# Nanobody substitutions at a modelled interface with FliW

The target is the flagellar assembly protein FliW from Deefgea.

Target sequence (possibly a single domain): MQVYPSRFGQIEVDPETIIQFPLGIPGFEDCKNYKLLHEEKPNPKVLWLQSLDDAAVLFTLVETERLGLNYALTLSDAECQTIELTAPSDAKLFLILSRPEGGAISVNTNAPLVINLNTRKGLQKIDVKADIVFRNA

Starting nanobody (VHH), numbered sequentially like the target: EVQLQASGGGLVQAGGSLRLSCAASRSTDDILADGWYRQAPGKQRELVASIPGGILKEYPDSVKGRFAISRDNAENTVYLQMNSLKPEDTAVYYCNTLDDRLRDFWGQGTQVTVSS

Co-folded model of the target and the binder:
């Protein structure tokens, strides 16, 4: 366990849980190491991706699966290689809560984060055009 | 359908304080984020406080240290405490809520006027 500064104070991080973004996230390319944080409660819908390289860098995320959101995405071979993705079920999709210029806080559906849970590597895919459909409960 | 009612605005002297309230018409248990925005005459609307996940409080530099957002789940209400008010804080203030169906809801706005 190592201790890192974060937007939530000091946090203890197991090195085996660190998520790497080999190319960084656009606009924050120098931040490559992250910890995924959530409130300790059943089925938290909001998560935080905290940079371990710069404590001021933090993204608020929602996971598409936890919202019951159908979000179809195709990765290129290069993108799959970047996160070492070999099975589609190993990937989880997250959307960033963002503020468009002059607009409300909203979920950015055009630039999801894709995280491979087995390799703990992720990327952001930009310029995605996805139809958003909620599944029936 | 959720309806939001913003209130608590008024006229205050520079250096003063106001507390804005944003009451929801029904339970907001499925909320991803709440925010307060303001729009001054001739300016674009801007975010002045947000509380994504009901936990992470965020502010632009222009109000950081002076404004505080909070949420009371039992009252279905979001608050904005505004301290050390300046004439440049004069604006109509709007609350906004984003639910887990990615729908956003807006309050009608409440006027804040800070005199020098």

Every structure and binding outcome described here comes from computational prediction, not from measurement.

## 1. P52→D and E58→D

Both substitutions lie in the binder's CDR2, where P52 rests against target strand residue T60 and E58 forms a salt bridge with target loop residue R7. Predicted binding is stronger, and this candidate becomes the baseline.

D52 stays against target T60, now hydrogen-bonding to it, and adds a salt bridge to target R99. The shorter D58 still pairs with target R7. A carboxylate suits the space between a hydroxyl and an arginine, so position 52 is the likelier source of the gain, although it is not tested alone.

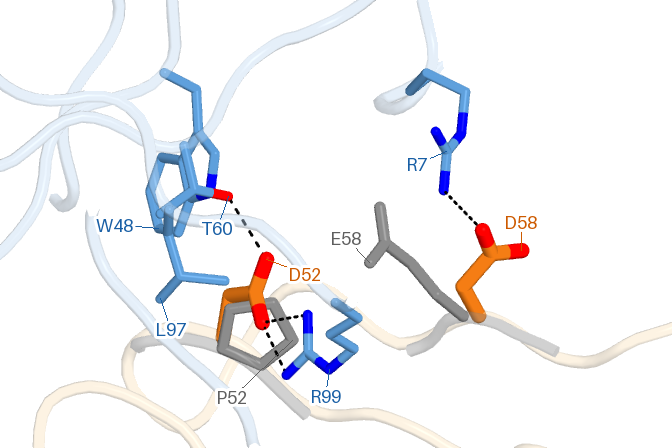
P52→D and E58→D near target R7, T60 and R99, with old side chains in gray, new ones in orange and target residues in blue. Only one of the repeated predictions is pictured each time, with dashes for its possible hydrogen bonds; only those that persist from model to model count as bonds in the text.

## 2. D30→Q and R101→M

In the binder, D30 of CDR1 grazes target K45, and R101 of CDR3 lies against target F134. Computed binding is essentially unchanged, so the baseline stands.

Q30 has no persistent partner, while M101 brushes the target's tail from F134 to A137. Neither original charge appears essential in this baseline.

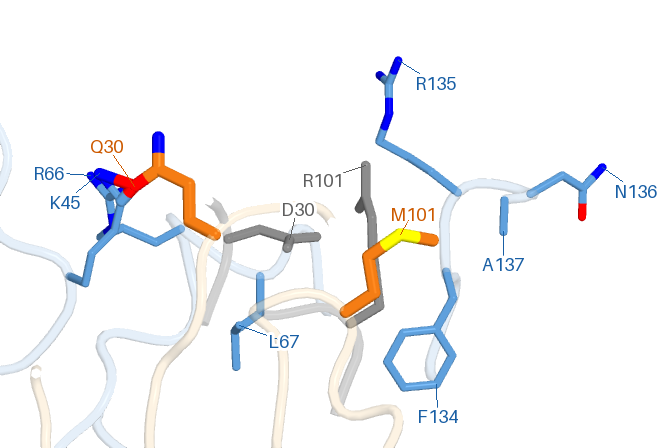
D30→Q and R101→M with target K45 and the segment from F134 to A137.

## 3. D52→L and G53→R

This candidate alters adjacent CDR2 residues: D52, which bonds to target T60 and R99, and G53, which lightly touches target E39 and V46. Predicted binding is much weaker, and the baseline is kept.

The prediction yields no reliable binding arrangement, so new contacts cannot be described. Leucine cannot reproduce the aspartate's polar bonds, and arginine adds bulk where there was no side chain. Either could be responsible.

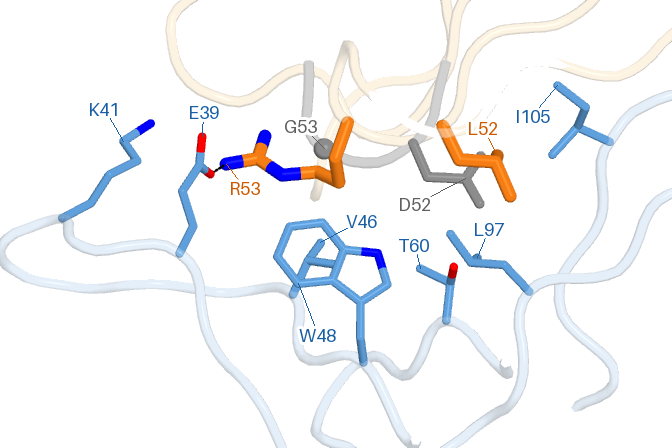
D52→L and G53→R among target E39, V46, W48 and T60.

## 4. G53→T and L102→D

Binder G53 sits at the fringe of target E39 and V46, while L102 in CDR3 makes nonpolar contact with target L67, in a helix, and V107, in a loop. Computed binding drops sharply, and both substitutions are discarded.

T53 presses against target K45 and V46, and binder L32 loses its contact with V46. D102 stays beside target V107 and hydrogen-bonds to its backbone, but leaves L67. A charge on this hydrophobic surface is probably costly, and a side chain at binder position 53 may also disturb the neighbouring packing.

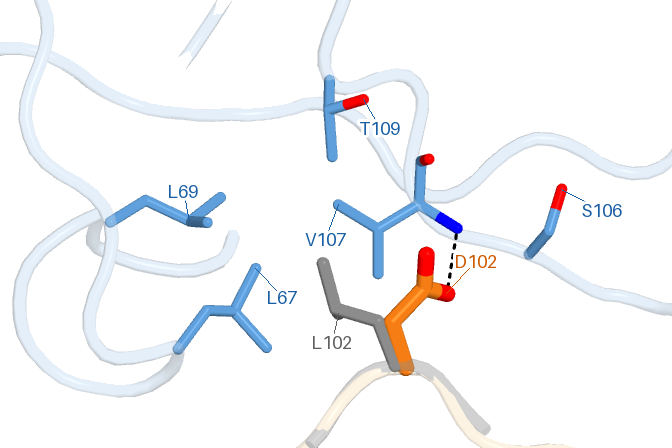
L102→D beside target L67, L69 and V107.

## 5. K57→T and D104→N

The binder's K57, in CDR2, has only a glancing contact with target R7, and its D104, in CDR3, lies against target A104. Computed binding goes up, making this candidate the baseline.

The backbone of T57 hydrogen-bonds to target R7. N104 keeps the contact with target A104 and adds a hydrogen bond to the backbone of target I105. An amide can donate such a bond where a carboxylate cannot, and removing a lysine near an arginine may ease repulsion. The gain could come from either substitution or both.

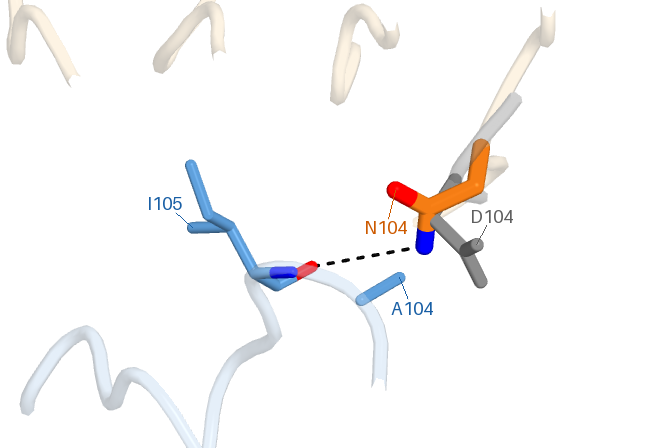
D104→N next to target A104 and I105.

## 6. D52→G and N96→R

Binder D52 contacts target T60 and L97, with a hydrogen bond to T60 and a salt bridge to target R99. N96, in CDR3, just reaches target A104. The pair gives far weaker predicted binding and is not carried forward.

G52 retains none of those interactions and only skims target W48. R96 lies along target I105 and bonds to its backbone, but the binder's Y37 loses its own bond there, and its L47 and S50 lose hold of target R99. Both large losses involving position 52 remove the acid, which suggests that it matters, though the bulky arginine may contribute here.

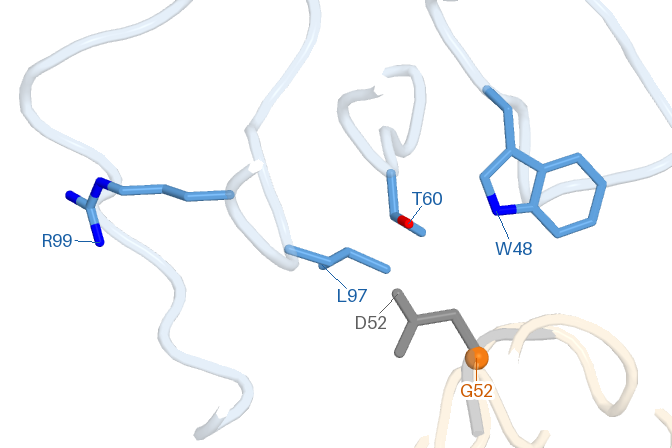
D52→G with target W48, T60, L97 and R99.

## 7. D52→E and D58→E

Two CDR2 acids are lengthened: D52, the partner of target T60, L97 and R99, and D58, which in this baseline only grazes R99. Predicted binding stays about level, and the aspartates remain.

E52 reproduces the interactions of D52. E58 forms a salt bridge with target R7 and rests against R99, while binder T57 loses its backbone bond to R7 and binder S50 its bond to R99. Negative charge seems to matter more than side-chain length at these positions.

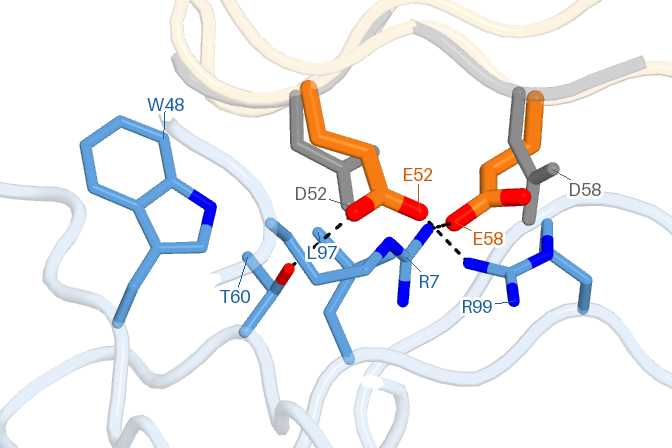
D52→E and D58→E near target R7, T60, L97 and R99.

## 8. D99→T and R103→E

Neither D99 nor R103, both in the binder's CDR3, is in sustained contact with the target. Computed binding shows no clear change, and the baseline is retained.

T99 and E103 also stay clear of FliW, which probably explains why removing one charge and reversing another has so little effect.

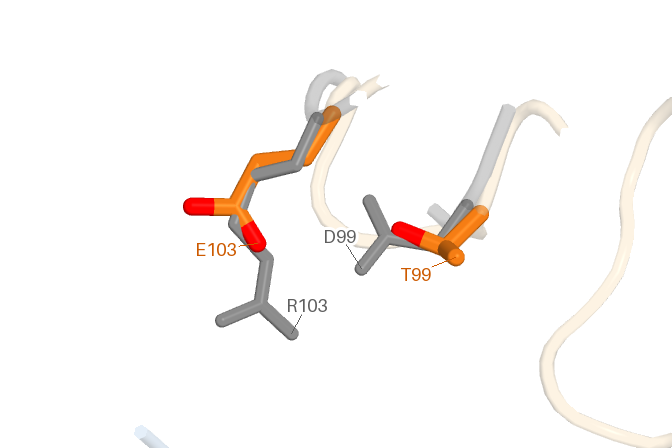
D99→T and R103→E, with no target residue near enough to be drawn.

## 9. L32→Q and N104→G

In CDR1, binder L32 covers target V46 and V62. Binder N104 touches target A104 and bonds to the backbone of target I105. With these substitutions predicted binding is weaker, so neither is adopted.

Q32 leaves the valines and makes only faint contact with target K41. G104 has no side chain to supply the hydrogen bond, and binder Y37 also loses its bond to target I105. Both the vacated hydrophobic patch and the missing bonds are plausible causes.

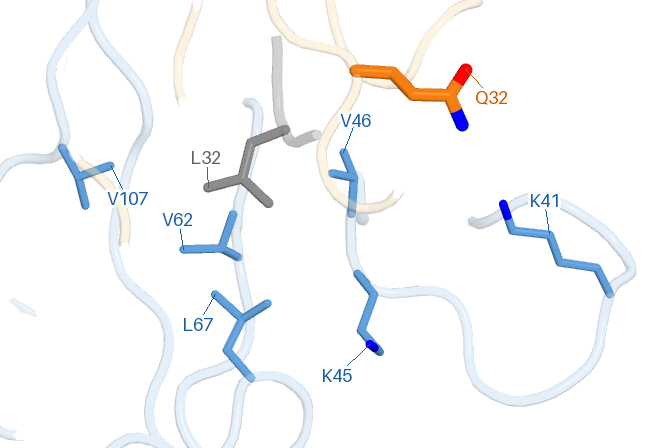
L32→Q near target K41, V46 and V62.

## 10. D34→Y and N96→H

Binder D34, in CDR1, is in marginal contact with target I105, as binder N96 is with target A104. Computed binding goes down, leaving the baseline in place.

Y34 makes no closer contact despite its size. H96 settles against target A104 and I105, while binder N104 loses its interactions with both and binder T57 loses its bond to target R7. Histidine and arginine at position 96 each coincide with a neighbour losing its bond to target I105, so larger residues may crowd this loop. An effect of Y34 cannot be excluded.

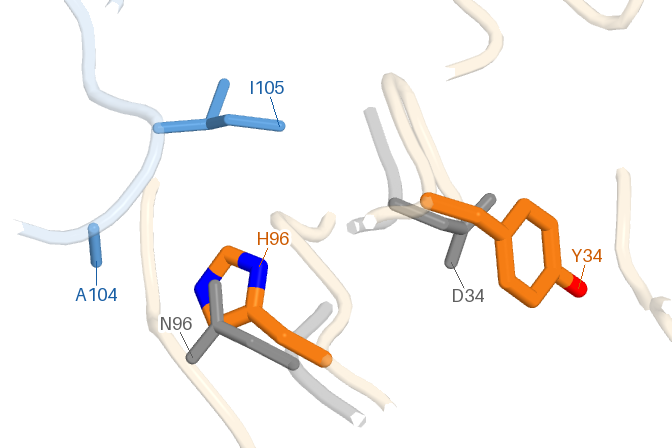
D34→Y and N96→H beside target A104 and I105.

## 11. L98→Q and D100→F

Within the binder's CDR3, L98 lies across target I105 and S106, and D100 brushes target L67. Predicted binding is much weaker, and the candidate is set aside.

F100 makes broad contact with target K45, V46, V62 and L67. However, Q98 only skims the target loop from I105 to V107, and binder N104 loses its hold on target A104 and I105. The added aromatic contact may fail to make up for the lost leucine, or the ring may itself shift CDR3 unfavorably.

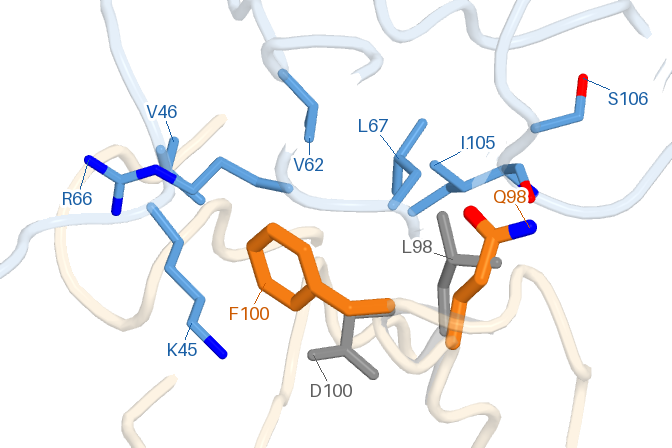
L98→Q and D100→F with target K45, V46, V62, L67, I105 and S106.

## 12. G53→I and L98→D

The substitutions replace binder G53, at the edge of target E39 and V46, and binder L98, which rests on target I105 and S106. Computed binding falls steeply, and the baseline is unchanged.

No dependable placement of the binder emerges. Arginine, threonine and isoleucine at position 53 all accompany large losses, as do both polar replacements at 98. This suggests a preference for glycine at 53 and a nonpolar side chain at 98, although none of these substitutions is made alone.

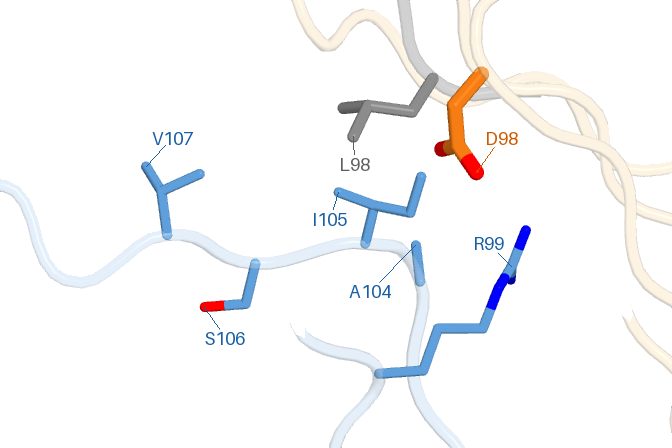
L98→D near target I105, S106 and V107.

## 13. S50→G and L56→I

In the binder's CDR2, S50 hydrogen-bonds to target R99, and L56 nestles against target R7, F8 and W48. The candidate shows stronger predicted binding and takes over as the baseline.

I56 keeps those contacts and also reaches target L58. G50 gives up the serine's bond and only grazes target R99, but the backbone of binder D34 now bonds to that arginine, and binder A33 meets target L97 and I105. Binder Y37 and N104 lose contact with target A104. Isoleucine may fit the largely hydrophobic patch better, and glycine may make room around target R99, but their contributions cannot be separated.

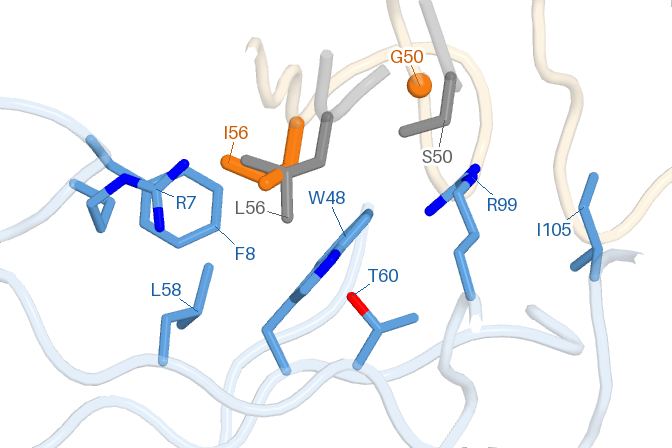
S50→G and L56→I with target R7, F8, W48, L58 and R99.

## 14. L32→K and D58→K

Lysine replaces binder L32, which contacts target V46 and V62, and binder D58, which in this baseline forms a salt bridge with target R7. Computed binding declines, and neither substitution is kept.

K32 abandons the valines and sits near the like charge of target K41. K58 loses the salt bridge and only approaches target R99. Positive side chains appear poorly matched to these basic surroundings, and, as with glutamine at 32, the loss of hydrophobic contact probably counts too.

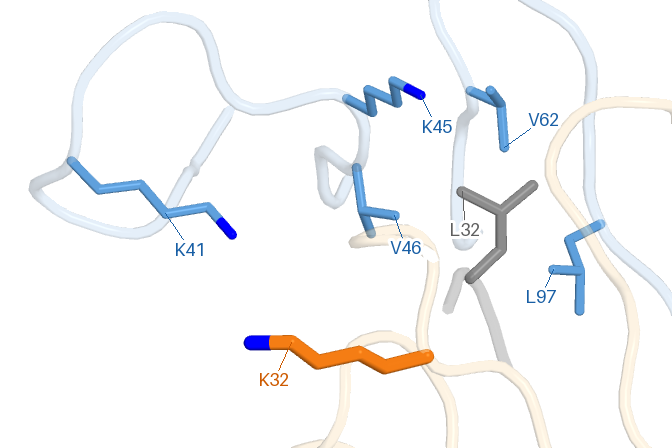
L32→K near target K41, K45, V46 and V62.

## 15. G35→P and G50→Q

Two binder glycines are replaced: G35 in CDR1, in slight contact with target R99 and I105, and G50 in CDR2, in slight contact with R99. Predicted binding is weaker, so the baseline holds.

P35 rests on target I105, Q50 lies against both target residues, and binder D58 gains a salt bridge to target R99. However, the backbones of binder D34 and I51 lose their hydrogen bonds to R99, and binder A33 parts from I105. The added bulk may displace the arginine, consistent with glycine or serine being accommodated at 50. Proline may also strain the binder's backbone.

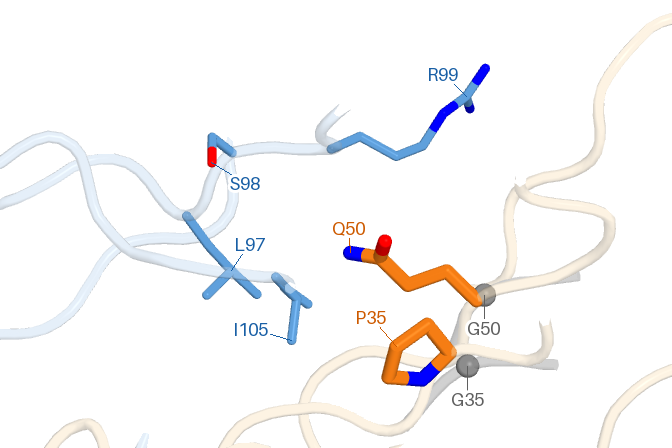
G35→P and G50→Q with target L97, R99 and I105.

## Best design and what FliW favors

The best design is candidate 13, which carries S50→G, P52→D, L56→I, K57→T, E58→D and D104→N. Its predicted binding is much stronger than that of the starting nanobody, and its interface is modelled with confidence.

Final sequence: EVQLQASGGGLVQAGGSLRLSCAASRSTDDILADGWYRQAPGKQRELVAGIDGGIITDYPDSVKGRFAISRDNAENTVYLQMNSLKPEDTAVYYCNTLDDRLRNFWGQGTQVTVSS

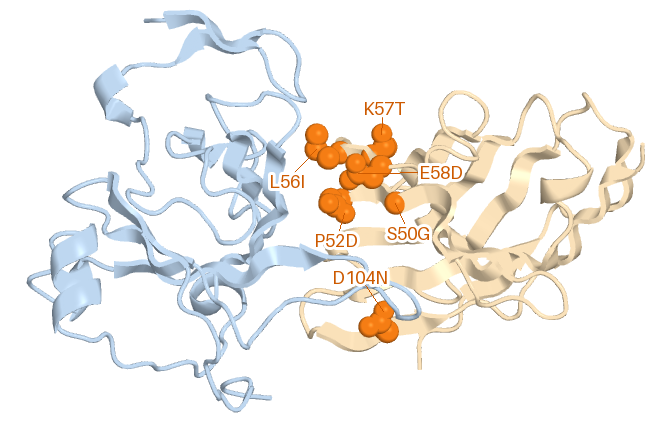
The final complex, with the target in pale blue, the binder in pale orange and the side chains that differ from the start as orange spheres.

The predictions favor a binder that meets FliW's basic residues with acids. Aspartate or glutamate at binder position 52 engages target T60 and R99, and either acid at 58 can pair with target R7. Binder D30 and D100 pair with target K45 in the final model, although D30 appears replaceable.

Nonpolar side chains are favored over the hydrophobic patches. Binder L32 covers target V46 and V62, I55 and I56 meet target W48, with I56 extending to target F8 and L58, and L98 and L102 rest on target I105 and V107, respectively. The binder's N96 and N104 supply compact amides that bond to the backbone of target I105, and the backbone of its T57 bonds to target R7. Glycine is favored at binder positions 35, 50 and 53, the first two apparently leaving room for target R99 to reach the binder's backbone. Binder positions 99, 101 and 103 tolerate the changes tried.

The predictions argue against removing the acid at binder position 52, placing lysine at 32 or 58, making 32, 98 or 102 polar, or adding bulk at 35, 50, 53, 96 or 100. Because the substitutions come in pairs, each preference remains an inference. Across the series, new contacts often accompany weaker predicted binding when they displace existing hydrogen bonds or hydrophobic packing.